Biochemist: The target is a DUF370 domain-containing protein from Bacillota.

Target sequence: MIVHIGDNISLLKKDILLMLDANTVSKSQDNKKFIENLIKNKSLVNKLDHNTKTYIIALDNSKKSQMAEYKRYKLYGSKISSSSILKRINTNGQDWGKVNG

Starting minibinder: QNPPTISLVVFPNEDDIFNAFRVNGKVSLELETKGKRRPVSFEEANELVEEVMKKIGSDLPLPSFIPEDALKELRAQQ

Computed backbone of the complex, before any changes:
Amino acid sequence: MIVHIGDNISLLKKDILLMLDANTVSKSQDNKKFIENLIKNKSLVNKLDHNTKTYIIALDNSKKSQMAEYKRYKLYGSKISSSSILKRINTNGQDWGKVNG
Amino acid sequence: QNPPTISLVVFPNEDDIFNAFRVNGKVSLELETKGKRRPVSFEEANELVEEVMKKIGSDLPLPSFIPEDALKELRAQQ
């Protein structure tokens, strides 16, 4: 399953580990540090700016990531909202916040 | 009434989606397994986040899914 996150970047759903909403990052020191450490570790793939709505961490399955000194994950910024990306992942089309049952 | 505001989405494995989101100021913690959703405890949510963090690396801080204002209130309680 392919997930389009903008900027001509597409990820395999199976490689996506987590997504953080940009507002959650801006309002949380712990989440700011989490993102800053990823940038410091040179895991960032594309540019981050004030239009970034979602941070995405995904496994890197490239040949370089199999070497001991390389990180096995990458950080991406997306201008697509976390809600919209999650809808693209959900095949049943159910909105979050409703209970099944 | 307002649509949910997502805080954190975590994919512990290929079958699971954990979502921490806000509806009308309240934080909800839900796990979807193969299209079925259930609420989870704060402790279970932490376990799901830690499971994913093991895949990322050992030296990164854990991301937070609790808003800073809610944490501030919890820390002020005795």

Structural biologist: Every structure and outcome here is a model's prediction, plausible but unverified by experiment.

Biochemist: The first variant has Asn13Trp, Phe21Gln and Arg37His. Binder loop residue Asn13 grazes target Lys13. From the strands, Phe21 rests on target Trp96 and Gly97, while Arg37 touches Trp96 and hydrogen-bonds to the Gln94 and Asp95 backbone. What are these substitutions likely to do to binding?

Structural biologist: Likely diminish it. None of the new residues holds a steady contact. A looser grip around target Trp96 may be responsible, though the substitutions aren't separated.

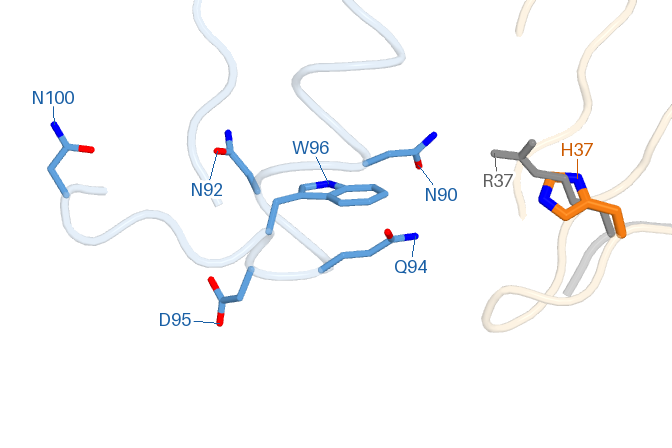
Arg37His near target Gln94, Asp95 and Trp96, with the old side chain gray, the new one orange and target residues blue. Only one of the repeated predictions is pictured each time, with dashes for its possible hydrogen bonds; a bond that most other predictions lack is treated as absent in the text.

Biochemist: In a binder loop, Ser58 has no steady partner and Pro63 touches target Phe34. Do Ser58Phe and Pro63Ser improve on the starting design?

Structural biologist: Yes, predicted binding improves, and this becomes the incumbent. Ser63 loses contact, but Phe58 settles against target Phe34, Asn37 and Leu38. Covering that largely hydrophobic helix face plausibly helps, although either substitution could contribute.

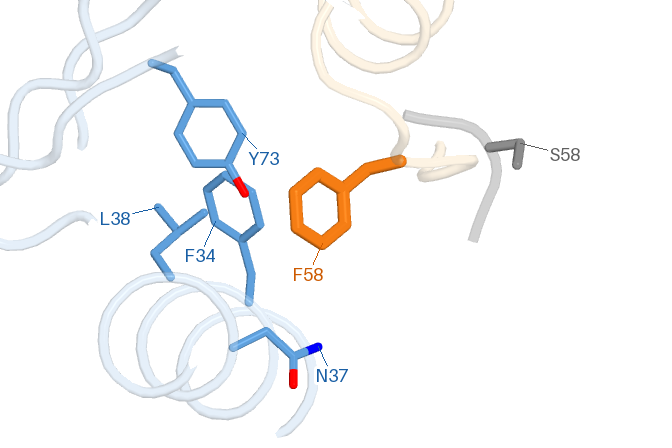
Ser58Phe beside target Phe34, Asn37, Leu38 and Tyr73, with the old binder overlaid on the new pose.

Biochemist: Where does Phe58Tyr, which adds a hydroxyl to that same ring, land relative to the incumbent?

Structural biologist: On par in the predictions, so Phe58 stays. Tyrosine still covers target Phe34 and Leu38, suggesting that the ring is what counts.

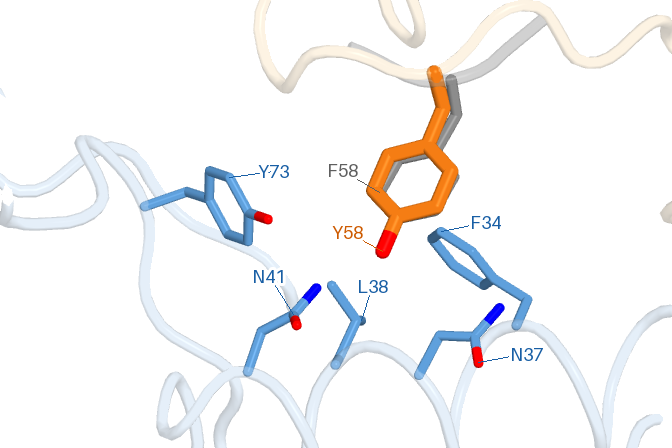
Phe58Tyr beside target Phe34, Asn37, Leu38 and Tyr73.

Biochemist: Binder Gln1 has no steady contact, while first-strand Phe11 nestles among target Lys13, Ile16, Leu17, Met19 and Ile89. Do Gln1Leu and Phe11Arg give better affinity?

Structural biologist: No, poorer predicted affinity. Leu1 finds no partner. Arg11 keeps the backbone pairing with target Leu17 and hydrogen-bonds to the Lys13 and Ile16 backbone, but gives up most of the hydrophobic packing, probably a poor trade.

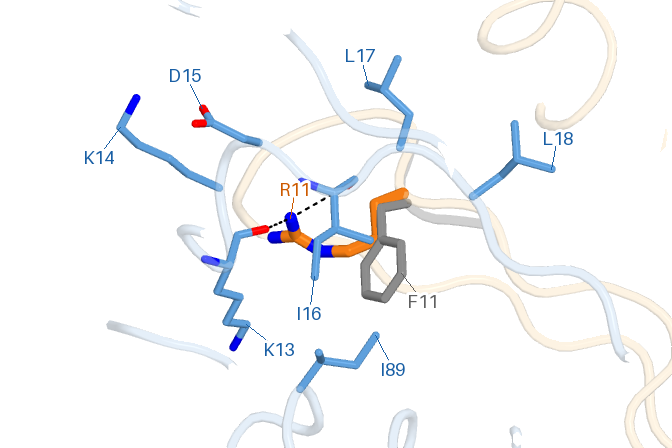
Phe11Arg among target Lys13, Ile16, Leu17 and Ile89.

Biochemist: Ile56, in the binder's helix, touches target Tyr73, and loop residue Phe65 touches target Leu20 and Phe34. Is it true that Ile56Lys with Phe65Val would leave binding unaffected?

Structural biologist: Yes, essentially unaffected in the model, so neither is kept. Lys56 lies along target Leu17 and Tyr73 and forms a salt bridge with Glu69, while Val65 touches Leu20 and Thr24. Gains and losses may cancel.

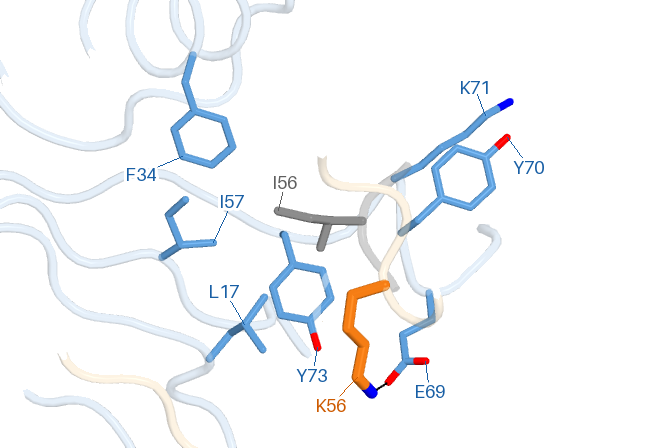
Ile56Lys near target Leu17, Glu69 and Tyr73.

Biochemist: The binder's helix also meets target Leu17 through Val52. Should I prioritize Val52Thr when choosing what to make?

Structural biologist: No particular reason; predicted binding is unchanged. Threonine has a similar branched shape and preserves the contact.

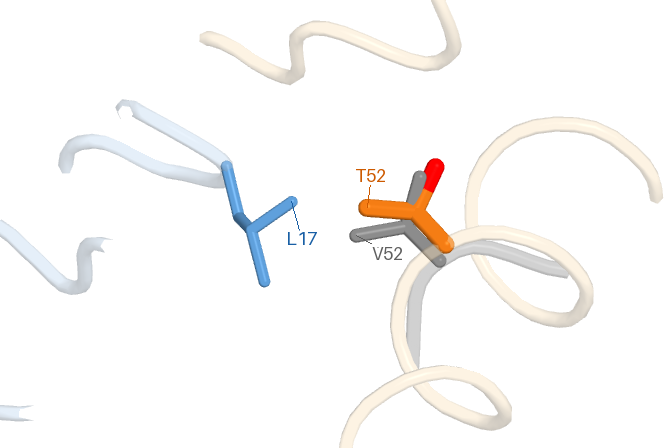
Val52Thr beside target Leu17.

Biochemist: Binder strand residue Leu31 has no steady contact, and helical Met53 lies against target Leu18 and Phe34. What are Leu31Phe and Met53Arg likely to do to binding?

Structural biologist: Likely weaken it. Neither new residue engages the target. Arginine's charge probably suits that greasy patch poorly, though Phe31 could also disturb the binder's fold.

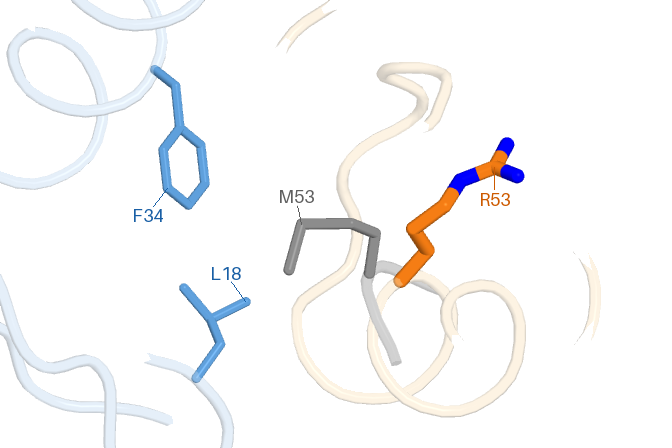
Met53Arg near target Leu18 and Phe34.

Biochemist: First-strand Leu8 touches target Leu20, and binder Arg37 holds target Asp95 and Trp96. Compared with the incumbent, do Leu8Gln and Arg37Phe improve binding?

Structural biologist: No, predicted binding declines sharply, and the pose shifts. Gln8 hydrogen-bonds to target Ser82 and Ser83, while Phe37 loses contact. Binder Val10 replaces Val9 as the backbone partner of target Met19, and Ser7 releases target Asp21. This slip in strand pairing may explain the damage, but I can't assign it to one substitution.

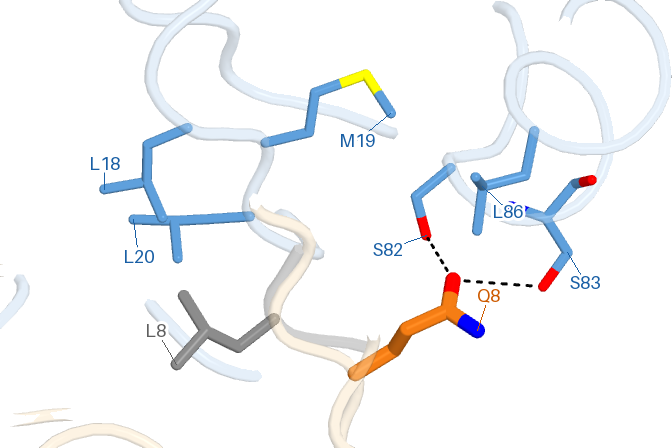
Leu8Gln near target Leu20, Ser82 and Ser83.

Biochemist: Ile17, on the binder's second strand, contacts target Leu86 and Trp96. Where does Ile17Met land?

Structural biologist: Level with the incumbent, by prediction. Methionine keeps both contacts, so either hydrophobic shape seems to serve.

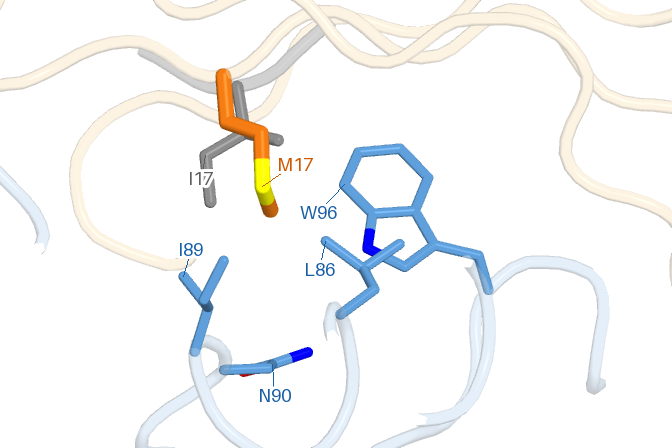
Ile17Met beside target Leu86 and Trp96.

Biochemist: Binder loop residue Glu14 has a backbone hydrogen bond to target Lys13. Does Glu14Asp give better affinity?

Structural biologist: No, about equal predicted affinity. The bond survives, presumably because it doesn't depend on side-chain length.

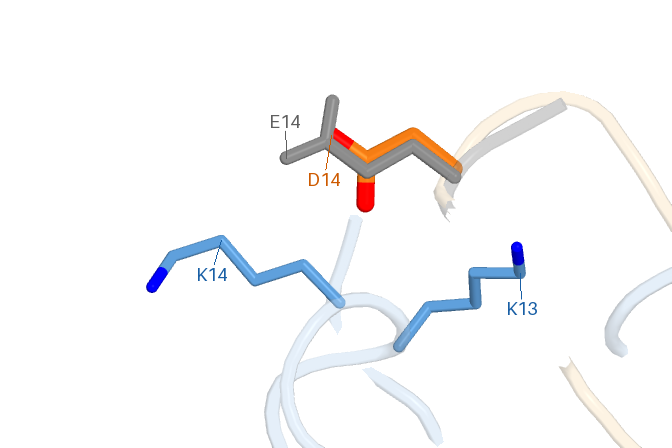
Glu14Asp near target Lys13 and Lys14.

Biochemist: Leu60, in a binder loop, leans on target Phe34. Would Leu60Asn leave binding unaffected?

Structural biologist: No, binding is expected to rise, making this the incumbent. Asn60 only brushes target Phe34, while binder Phe65 gains target Leu18. A polar residue may suit this loop better, but the contacts don't clearly explain the gain.

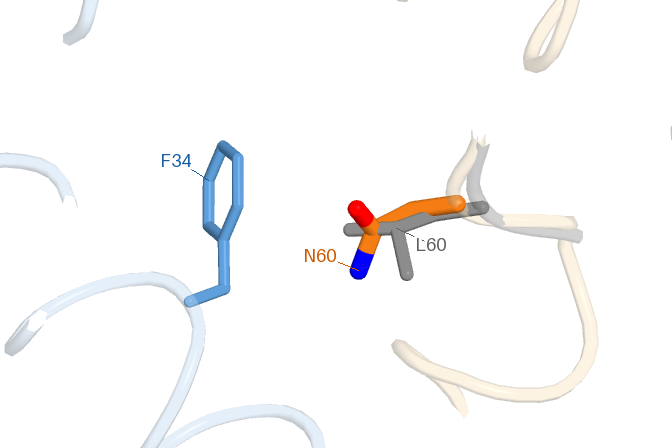
Leu60Asn near target Phe34.

Biochemist: Binder Phe65 now touches target Leu18, Leu20 and Phe34, with a backbone hydrogen bond to Asn31. Should I prioritize Phe65Leu?

Structural biologist: There's no need; predicted binding holds steady. Leu65 keeps target Phe34 and the hydrogen bond, so the lost leucine contacts appear dispensable.

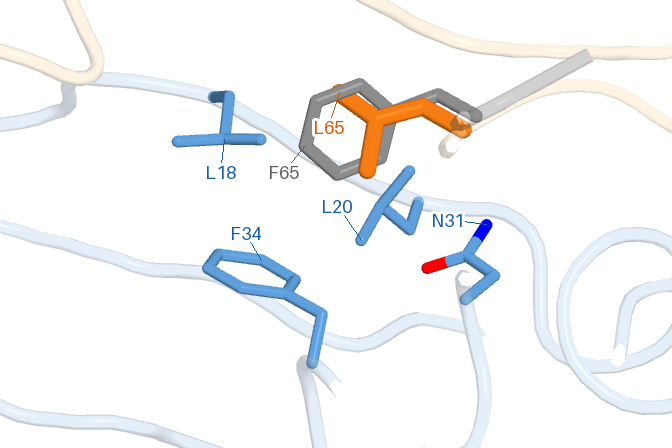
Phe65Leu among target Leu18, Leu20, Asn31 and Phe34.

Biochemist: First-strand Ile6 sits against target Ser82 and Ser83. What's Ile6Val likely to do to binding?

Structural biologist: Likely nothing, so Ile6 stays. Valine merely grazes target Thr24, suggesting that packing on those serines contributes little.

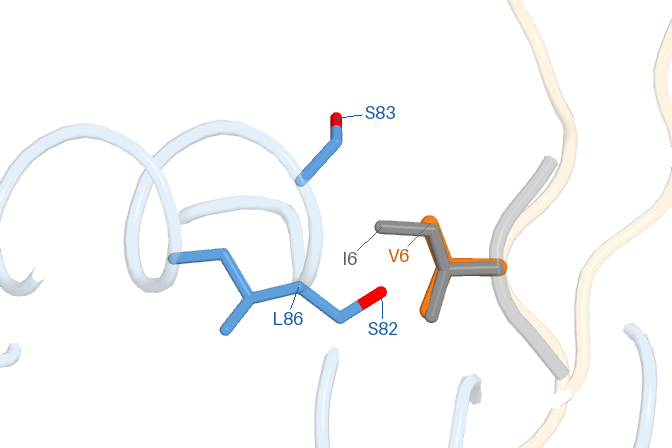
Ile6Val near target Ser82, Ser83 and Leu86.

Biochemist: Binder Phe58 currently contacts target Phe34, Leu38 and Tyr73. Does Phe58Ser bind better than the incumbent?

Structural biologist: No, predicted binding declines. Serine hardly reaches target Phe34, and binder Phe65 loses contacts too. This lone reversal supports the idea that the ring drove the earlier gain.

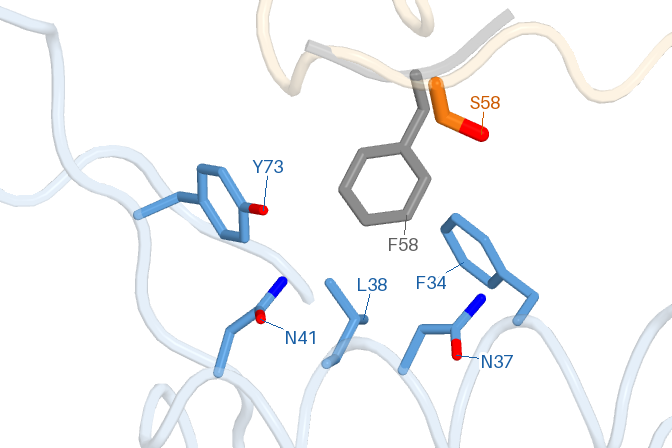
Phe58Ser beside target Phe34, Leu38 and Tyr73.

Biochemist: Binder strand residues Phe21 and Glu32 both touch target Trp96, and Phe21 also meets Gly97. Where does Phe21Tyr with Glu32Gln land?

Structural biologist: On par in the model, and neither is kept. Tyr21 has no steady contact, while Gln32 hydrogen-bonds to target Asn90. Binder Ile17 and Arg37 also come off target Trp96, so either that packing is partly expendable or new hydrogen bonds compensate.

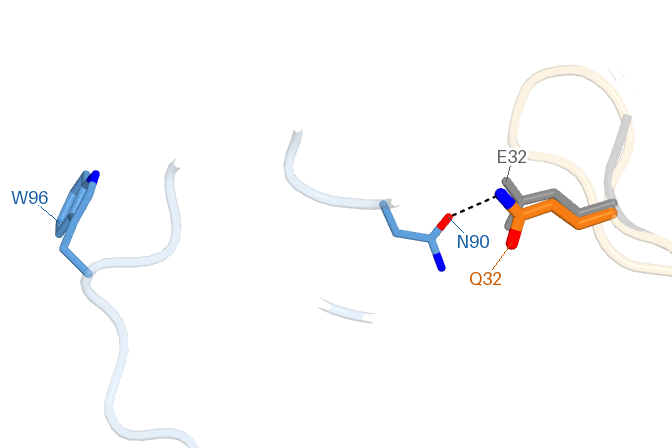
Glu32Gln near target Asn90 and Trp96.

Biochemist: Binder Ile6 touches target Ser82 and Ser83, while loop residues Asn60 and Ile66 skim target Phe34 and Asn31, respectively. Do Ile6Val, Asn60Lys and Ile66Leu give better affinity?

Structural biologist: Yes, better predicted affinity, and all three enter the incumbent. Val6 retains both serines and adds a backbone hydrogen bond to target Ser82; Leu66 has no steady contact. Lys60 rests on target Phe34 and hydrogen-bonds to Asn31, which suits a long chain with a polar tip. Ile6Val alone was neutral, so Lys60 is a plausible but unproven contributor.

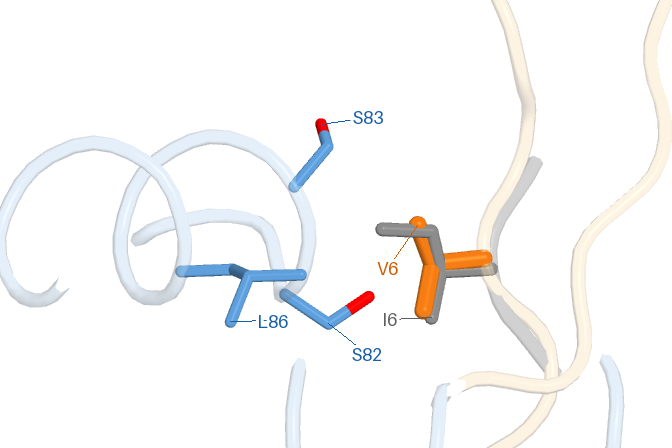
Ile6Val beside target Ser82, Ser83 and Leu86.

Biochemist: Binder loop residue Ser64 hydrogen-bonds to target Asp30. Is it true that Ser64Ala would leave binding unaffected?

Structural biologist: Yes, essentially, by prediction. Alanine only brushes target Ser28, Asp30 and Asn31, so the bond seems to add little.

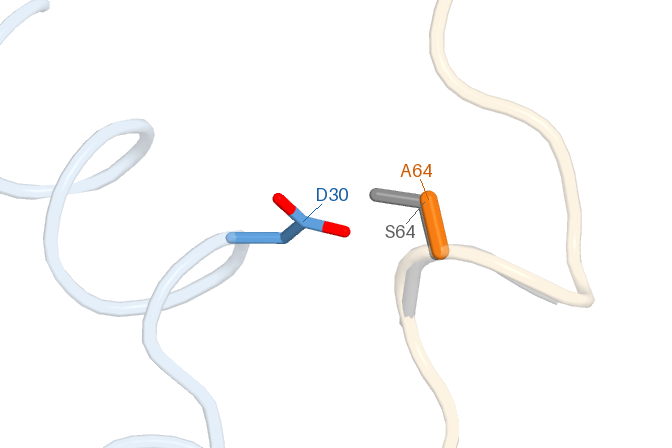
Ser64Ala near target Asp30.

Biochemist: On the binder's strands, Val10 touches target Leu18 and Asn19 touches target Trp96, while loop residue Lys60 holds target Asn31 and Phe34. Should I prioritize Val10Ala, Asn19Val and Lys60Leu together?

Structural biologist: No, deprioritize them; predicted binding falls. Val19 adds target Leu86, but Ala10 scarcely reaches Leu18, and Leu60 keeps Phe34 without the Asn31 bond. That fits leucine's earlier showing at position 60, though any of the three could be responsible.

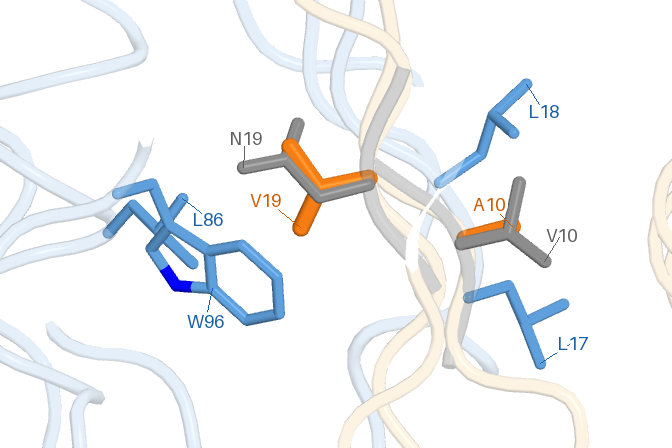
Asn19Val and Val10Ala near target Leu17, Leu18, Leu86 and Trp96.

Biochemist: Which design comes out best overall?

Structural biologist: The one carrying Ile6Val, Ser58Phe, Leu60Lys, Pro63Ser and Ile66Leu relative to the start. It is predicted to bind far better, with a confidently modelled interface.

Final sequence: QNPPTVSLVVFPNEDDIFNAFRVNGKVSLELETKGKRRPVSFEEANELVEEVMKKIGFDKPLSSFLPEDALKELRAQQ

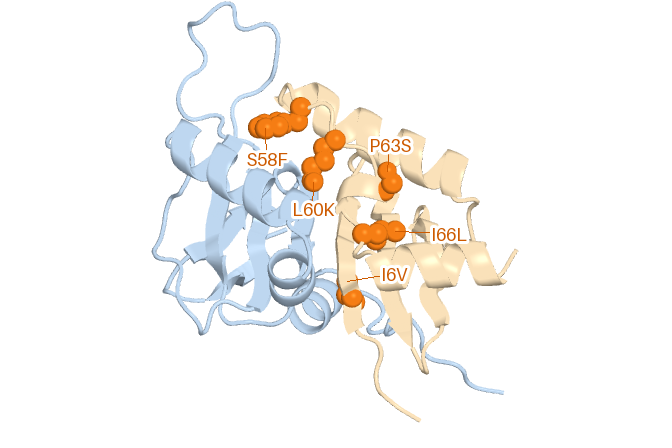
The final complex, with the target pale blue, the binder pale orange and side chains that differ from the start as orange spheres.

Biochemist: What does this target want from a binder?

Structural biologist: The predictions favor a strand whose backbone pairs through binder Ser7, Val9 and Phe11 with target Asp21, Met19 and Leu17, carrying hydrophobic side chains at positions 8 to 11. Over target Phe34, they favor an aromatic ring at binder position 58, methionine at 53, and a polar residue such as lysine or asparagine at 60. Binder Arg37 is worth keeping against the target's Gln94 to Trp96 loop, although it was only replaced alongside other residues. Conservative changes at binder positions 6, 14, 17, 52, 64 and 65 look tolerable.

The predictions argue against serine at 58 and leucine at 60. Less certainly, since these came in combinations, they disfavor polar or charged replacements at 8, 11 and 53, even when new hydrogen bonds form.